# Antibody Fv design against a PCI domain-containing protein

Target, a PCI domain-containing protein from Pentapetalae (possibly a single domain): MDMHIELYYCRFEAFKILAKNYLNLDSHLLLGEIETLLEETNMTPADVAENLMVKDGVDGSLKGLIRALEQMKLNQHSDEQEKEINK

Starting Fv: VH: QVQLLESGGKLVKPGGSLRLSCAASGFTFSNYEMIWIRQAPGKGLEWISYISAILGVTIYADSLMGRFTISRDNAKNSLYLQMNSLRTEDTAVYYCARSPIPRTGAVFYFGGIDHWGQGTLVTVSS VL: DIVMTQSPLSLPVTPGEPASISCRSSQSLLSSNGIIFLEWYLQKPGQSPQLLIYLVSNRFSGVPDRFSGSGSGTDFTLKISRVEAEDAGVYYCMQDSYDTETFGGGTKVEIK

This is the structural model for those sequences.
């Protein structure tokens, strides 16, 4: 039950594990922004990890994830509007 | 019919400030990341800064050390570069450029710089 | 910052002959997920630069198949199988695998 939810969408606690594993990161100015975006988006932990690894710099990796989460949020909003029209 | 048109380049004195503009047309501006690149007379290309499409996440070349600020106004299809504390070595043609955001599912990559403006000349001299 | 070093600085070429341009990075450009953001640009005389190659070897739309890119790690090559007069200009490599983007110093291709 809990395994299924964990595999579907990445939340901040799972992200912190990924950030530690892939970036060796414990704290950063951008973590608050990422926490907010992860609560507002539907990205799997696998996809979060891949977006963190697109570039190799710590700042670049976190900024890349932020832009990816924002793009996902816009796509979710667009999809919801399309579904509402087609009802 | 993609067009990027830089403006605002002129002669300024060292220590001065200048704001460059870039007007975009022929594409959905908010779908693209934007970049400033400069080229000193007779020299090669130097990347200056990047701004993401929506949130305006910015990255700067280390050599600028906080003297320049990139910004965008998606409602006006415009990109800006605010340049402060200008030095003679900032003399260059400044190019506005765009980059697509390729994706595979929920993973977003960096595309090449697929269109460049004509450039605007900034001269910093006493 | 990553330093990108190009050679040669100047390359005179007879029309119809091949040309080869080298680009070397100060650090490996291979990201953790196996992607290399290495691009090639051409700036023809009096013009703005134009994209030729992205992701090491992919030709941008409209770029003739006489252009090819290759390489891995720190060493990259742009080849022109048969140089034409319109290929004259300065060629730049560029990396986007780290926080900042950096260009090589350029290689001027001159048609003899």
């Amino acid at each position: 039950m809990d395994m299924h939810i964990e595999l579907y969408y990445c939340r901040f606690e799972a992200f912190k594990i990924l950030a530690k594993n892939y970036l060796n990161l414990d704290s950063h100015l951008l973590l608050g922004e990422i926490e907010t975006l992860l609560e507002e988006t539907n990205m799997t932990p696998a996809d979060v990890a891949e977006n963190l690894m697109v570039k190799d710099g710590v700042d670049g990796s976190l900024k890349g994830l932020i832009r990816a989460l924002e793009q996902m949020k816009l796509n979710q909003h667009s999809d919801e509007q399309e579904k509402e029209i087609n009802k | 019919q993609v067009q990027l048109l830089e403006s605002g380049g002129k002669l300024v004195k060292p220590g001065g400030s200048l704001r460059l503009s870039c007007a975009a047309s022929g594409f959905t501006f908010s779908n693209y990341e934007m970049i400033w690149i400069r080229q000193a007379p007779g020299k090669g290309l130097e990347w200056i800064s990047y701004i993401s499409a929506i949130l305006g996440v910015t990255i700067y070349a280390d050599s600028l050390m906080g003297r320049f600020t990139i910004s965008r106004d998606n409602a006006k299809n415009s990109l800006y570069l605010q340049m402060n504390s200008l030095r003679t070595e900032d003399t260059a043609v400044y190019y506005c450029a765009r980059s697509p955001i390729p994706r595979t599912g929920a993973v977003f990559y960096f595309g090449g710089i697929d269109h460049w403006g004509q450039g605007t000349l900034v001269t910093v001299s006493s | 910052d990553i330093v990108m070093t190009q050679s040669p600085l100047s390359l005179p070429v007879t029309p119809g002959e091949p040309a080869s341009i080298s680009c070397r990075s100060s650090q490996s450009l291979l990201s953790s997920n196996g992607i290399i953001f290495l691009e090639w640009y051409l700036q023809k005389p009096g013009q703005s630069p134009q994209l030729l190659i992205y992701l090491v070897s992919n030709r941008f739309s409209g770029v003739p198949d006489r252009f090819s890119g290759s390489g891995s790690g720190t060493d990259f090559t742009l080849k022109i199988s048969r140089v034409e007069a319109e290929d004259a200009g300065v060629y730049y490599c560029m990396q986007d695998s780290y926080d900042t983007e950096t260009f090589g110093g350029g290689t001027k291709v001159e048609i003899k």

All structures and binding effects described here were computed, not measured.

## 1. H:P100F/H:P102F/H:G111D

The first mutant replaced three CDR-H3 residues that had no steady target contact. (Numbering is sequential along each chain; H: and L: mark the heavy and light chains, and unprefixed residues are the target's.) With these mutations, binding was predicted to be better, and this became the best design so far.

The new residues made no steady contact either, but H:N31 gained a backbone hydrogen bond to Q71 and packing on L74, while H:E33 came near the like-charged E70 and L:Y98 lost a bond to K55. Replacing two prolines and a glycine may have helped indirectly by reshaping the loop.

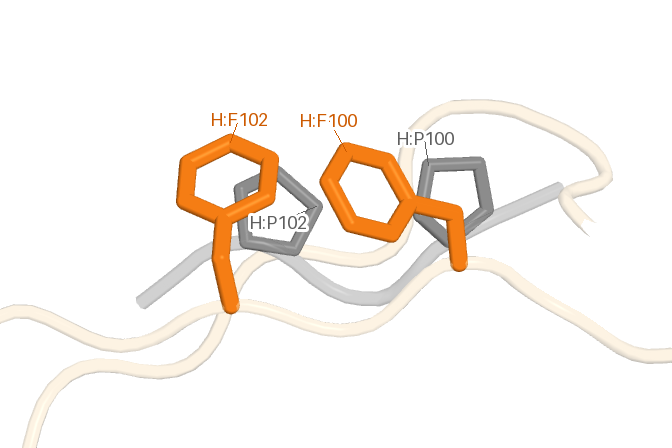
H:P100F and H:P102F, with old side chains gray and new ones orange; target residues, blue in close-ups, are too distant to appear. Dashes in these pictures mark polar contacts in a single prediction; the text follows the consensus of the predictions, so the two can differ.

## 2. H:I101Q/H:F108T

In CDR-H3, H:I101 grazed Q71, while H:F108 lay against A68, Q71 and M72 and bonded to N51 through its backbone. The pair was predicted to destabilize the complex greatly and was dropped.

No reliable pose emerged. Threonine may be too small to cover that helical patch, though neither mutation was tested alone.

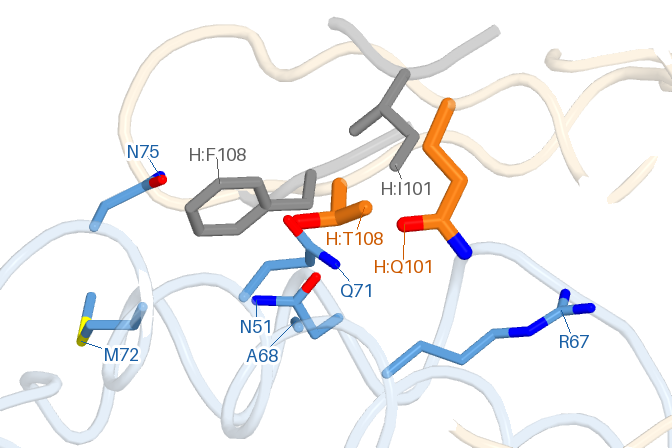
H:F108T and H:I101Q with target N51, R67, A68, Q71 and M72.

## 3. H:S52T/H:F110L

H:S52 in CDR-H2 hydrogen-bonded to E70, and H:F110 in CDR-H3 rested on R67 and Q71. The computed verdict was strongly destabilizing for binding, and neither mutation was kept.

The Fv could not be placed with confidence, so contacts offered no explanation. Threonine's extra methyl group may have crowded the E70 site.

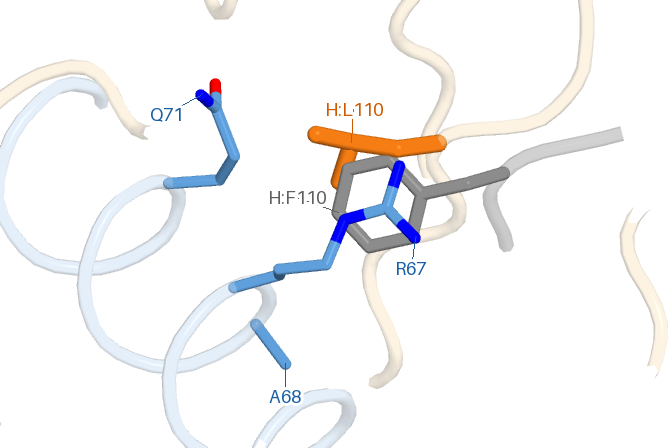
H:F110L with target R67, A68 and Q71.

## 4. H:N31L/H:I101Q/L:Y98R

H:N31 in CDR-H1 contacted Q71 and L74, H:I101 brushed Q71, and L:Y98 in CDR-L3 leaned on D56. This mutant was predicted to be an impaired binder and was set aside.

All three positions kept their contacts, and L:D99 added others with D59 and G60, leaving the loss unexplained. The arginine formed no salt bridge with D56.

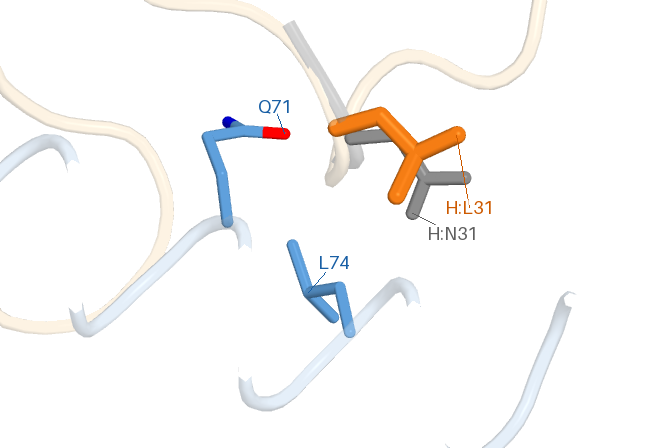
H:N31L with target Q71 and L74.

## 5. H:Y50K/H:F110Y

H:Y50 in CDR-H2 packed against and hydrogen-bonded to R67, and H:F110 touched R67 and Q71. With both replaced, binding was expected to be far poorer, so the best design so far stood.

The modelled pose was too uncertain to interpret. Lysine beside the positive R67 was a plausible cause, particularly since it displaced a hydrogen-bond partner.

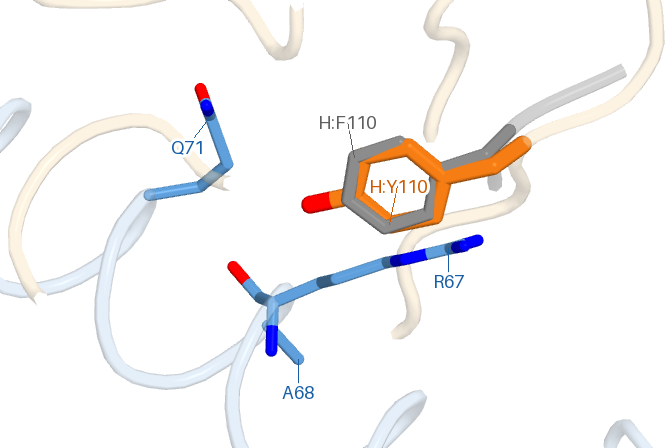
H:F110Y with target R67, A68 and Q71.

## 6. H:R103Q/L:S97N

H:R103 in CDR-H3 formed a salt bridge with D79, and L:S97 in CDR-L3 only skimmed K55 and D56. The mutations destabilized the modelled complex and were discarded.

H:Q103 hydrogen-bonded to N75 instead, and L:N97 remained marginal. Losing the salt bridge may have outweighed new light-chain bonds to the backbones of M53 and G60.

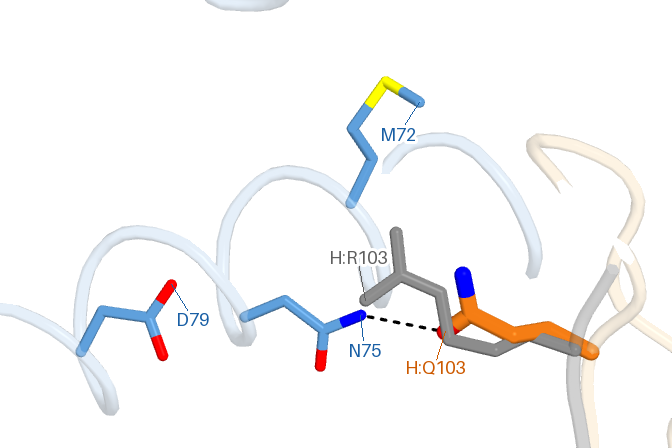
H:R103Q with target M72, N75 and D79.

## 7. H:N31Y/H:S52W/H:F110Y

H:N31 touched Q71 and L74, H:S52 bonded to E70, and H:F110 lay on R67 and Q71. The predicted effect was destabilizing for binding, and the mutant was not kept.

H:Y31 added hydrogen bonds to L74 and S78, H:Y110 added one to Q71, and H:W52 spread over K63, I66 and R67. However, E70 lost its bonds to both H:S52 and the H:A53 backbone. The extra contacts apparently did not compensate for depriving that carboxylate of partners.

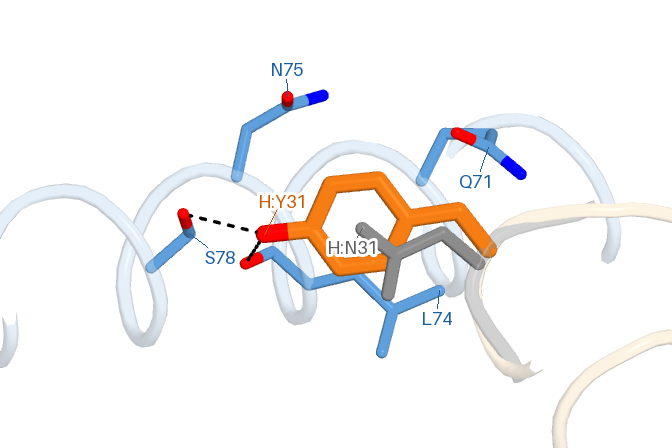
H:N31Y with target Q71, L74, N75 and S78.

## 8. H:V57L/L:F37Y

H:V57 in CDR-H2 sat against K63 and I66, and L:F37 in CDR-L1 against V54. The prediction was an improved binder, which became the best design so far.

Both residues kept their partners. Elsewhere, H:I54 reached K73 and L:D99 formed a salt bridge with K63, which lost a bond to H:T58. Slightly larger side chains of similar character may have refined the fit, but their separate contributions were unknown.

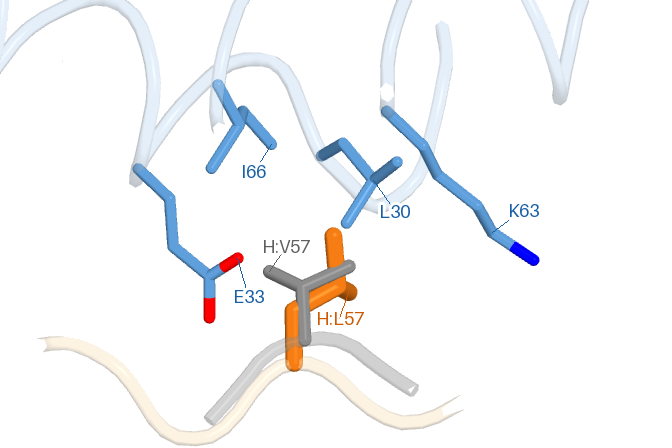
H:V57L with target L30, E33, K63 and I66.

## 9. H:F108Y/H:F110E

H:F108 covered A68, Q71 and M72, and H:F110 covered R67, A68 and Q71; their backbones bonded to N51 and K55, respectively. With these mutations, binding was predicted to be comparable, and they were not carried forward.

The pose shifted. H:Y108 retained the old contacts and added R67, whereas H:E110 touched only R67, without a salt bridge. This suggested that a ring at H:110 was dispensable, at least alongside H:Y108.

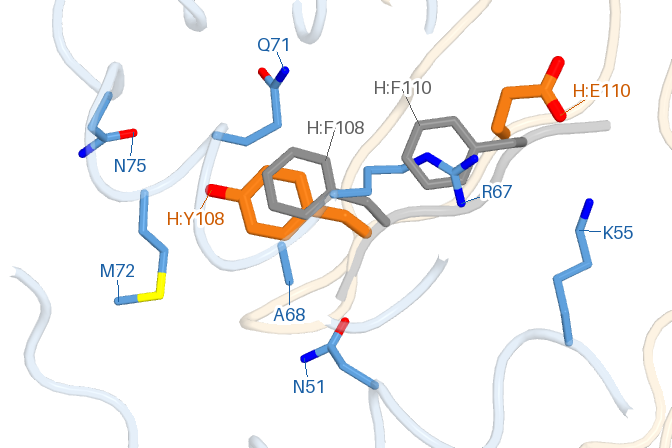
H:F108Y and H:F110E with target N51, K55, R67, A68, Q71 and M72.

## 10. H:L55G/L:D99A

H:L55 in CDR-H2 touched target E33, L37 and E70. L:D99 formed a salt bridge with K63 but sat near the like-charged D59. The pair was computed to stabilize the complex and gave the new best design so far.

L:A99 packed against D59 and bonded to K63 through its backbone. H:G55 scarcely reached E70, but the H:G56 backbone now bonded to it, and H:L57 met L30. Relief of charge repulsion, a more flexible CDR-H2 turn, or both could explain the gain, which came despite losing the salt bridge from H:R103 to D79.

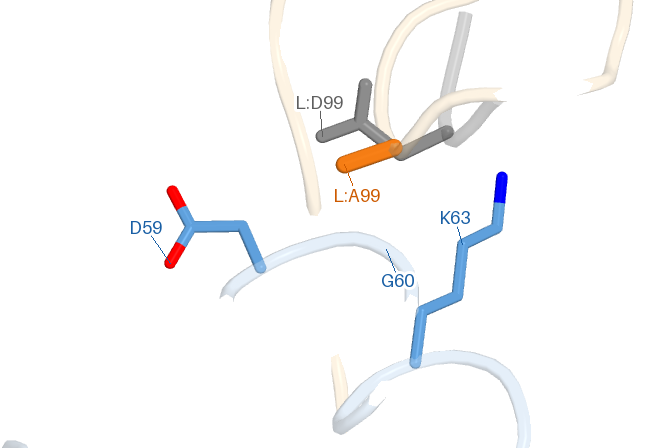
L:D99A with target D59, G60 and K63.

## 11. H:A53L/L:Y37K

The H:A53 backbone bonded to E70, and L:Y37 rested on V54 and K55. The computed verdict was severely destabilizing for binding, and both mutations were dropped.

H:L53 kept its bond and reached Q71 and L74, but L:K37 lay near the positive R67. The pose moved, breaking the backbone bonds from H:N31 to Q71 and H:F108 to N51. Repulsion or added bulk probably displaced the Fv.

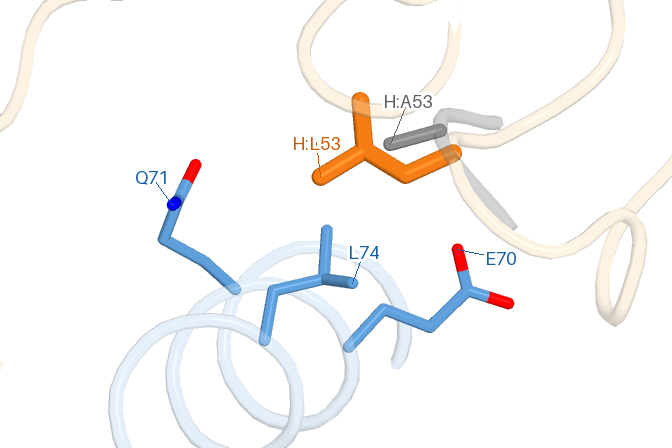
H:A53L with target E70, Q71 and L74.

## 12. H:I101L/H:A106W

In CDR-H3, H:I101 hardly reached Q71, while H:A106 touched D47 and M72 and made a backbone bond to N51. This mutant was a predicted improvement and became the best design so far.

H:L101 settled against R67 and Q71, and H:W106 covered M72 and N75 while keeping the N51 bond. H:D111 gained a salt bridge with K55, although H:F108 left M72. Together, the two nonpolar side chains probably fitted this helix more closely.

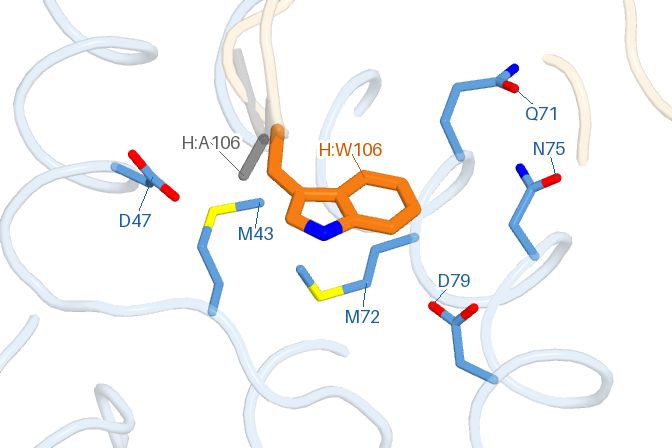
H:A106W with target M43, D47, Q71, M72, N75 and D79.

## 13. L:S32Y/L:D96Y/L:Y98W

L:S32 in CDR-L1 contacted M53 and D56. In CDR-L3, L:D96 formed a salt bridge with K55 and L:Y98 lay against D56. With these mutations, binding was expected to be much poorer, and none was retained.

L:Y32 spread over M53, K55 and D56, and L:W98 stayed on D56. L:Y96 lost the salt bridge, and H:L101 slipped off R67. Extra aromatic surface seemed a poor substitute for charge pairing at this polar loop.

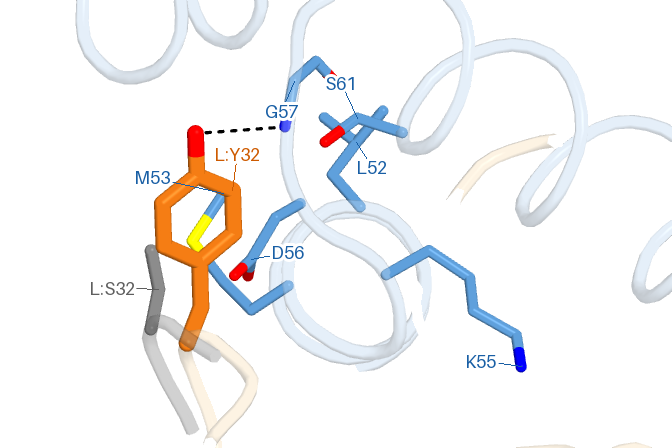
L:S32Y with target M53, K55, D56 and G57.

## 14. L:S31E/L:N33S

In CDR-L1, L:S31 hydrogen-bonded to the V54 backbone, and L:N33 held M53 by packing and a backbone bond. The mutations left the predicted stability of the complex about unchanged and were not adopted.

L:E31 touched D56, while L:S33 met V54 and K55 and hydrogen-bonded to D56. The loop appeared to trade its M53 contacts for others of similar value.

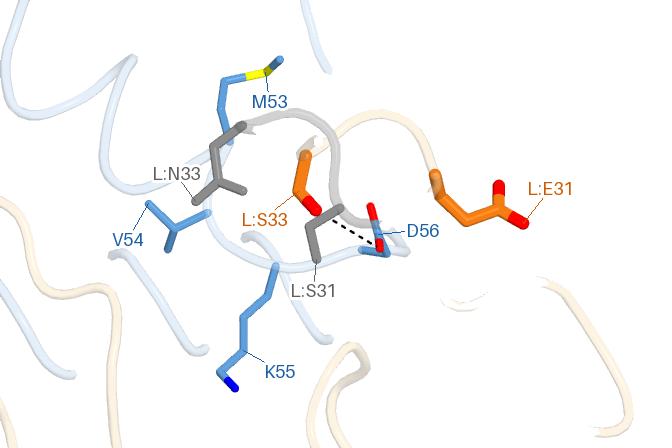
L:S31E and L:N33S with target M53, V54, K55 and D56, the old binder overlaid on the new pose.

## 15. H:S52Y/H:L101E

H:S52 bonded to E70, and H:L101 lay on R67 and Q71. The mutant was predicted to be a greatly impaired binder and was discarded.

H:Y52 contacted K63, I66, R67 and E70, and H:E101 formed a salt bridge with R67. As in mutant 7, E70 lost its bonds to H:S52 and H:A53. That loss, the missing leucine packing, or both probably outweighed the new contacts.

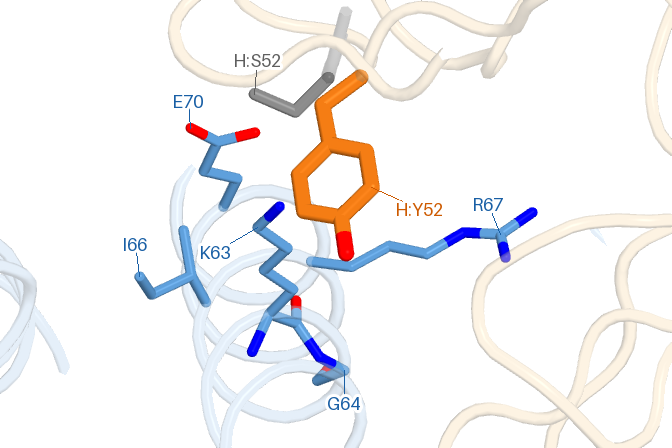
H:S52Y with target K63, G64, I66, R67 and E70.

## Final design and target preferences

Mutant 12 was the best overall and was predicted to bind far better than the start, with a confidently modelled interface. It carried H:L55G/H:V57L/H:P100F/H:I101L/H:P102F/H:A106W/H:G111D and L:F37Y/L:D99A.

Final sequence: VH: QVQLLESGGKLVKPGGSLRLSCAASGFTFSNYEMIWIRQAPGKGLEWISYISAIGGLTIYADSLMGRFTISRDNAKNSLYLQMNSLRTEDTAVYYCARSFLFRTGWVFYFDGIDHWGQGTLVTVSS VL: DIVMTQSPLSLPVTPGEPASISCRSSQSLLSSNGIIYLEWYLQKPGQSPQLLIYLVSNRFSGVPDRFSGSGSGTDFTLKISRVEAEDAGVYYCMQDSYATETFGGGTKVEIK

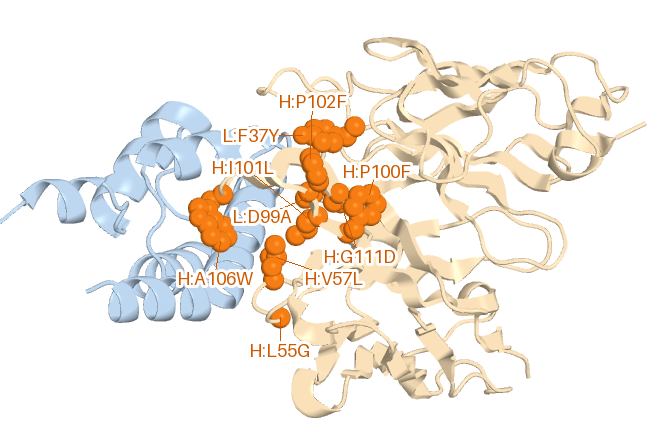
The final complex, with the target pale blue, the binder pale orange and side chains that differ from the start as orange spheres.

Because mutations were always combined, preferences at single positions remained inferences. Along the helix from K63 to N75, the predictions favored a compact CDR-H2 that surrounded E70 with hydrogen bonds, from H:S52 and the backbones of H:A53, H:I54 and H:G56. They favored leucines at H:57 and H:101 for packing, and aromatics at H:106 and H:108 over A68, Q71, M72 and N75, with both backbones bonded to N51.

Acidic residues suited the target's positive charges: H:E33 and H:D111 paired with R67, and L:D96 and H:D111 with K55. The favored light chain also had an aromatic at L:37 against V54 and a small neutral residue at L:99 beside D59, while L:31 and L:33 tolerated other polar residues.

The predictions argued against enlarging H:S52, placing lysine near R67 at H:50 or L:37, removing the ring at H:108, making H:101 polar, or giving up the acid at L:96. They favored added bulk only where the E70 hydrogen bonds and the K55 salt bridge survived.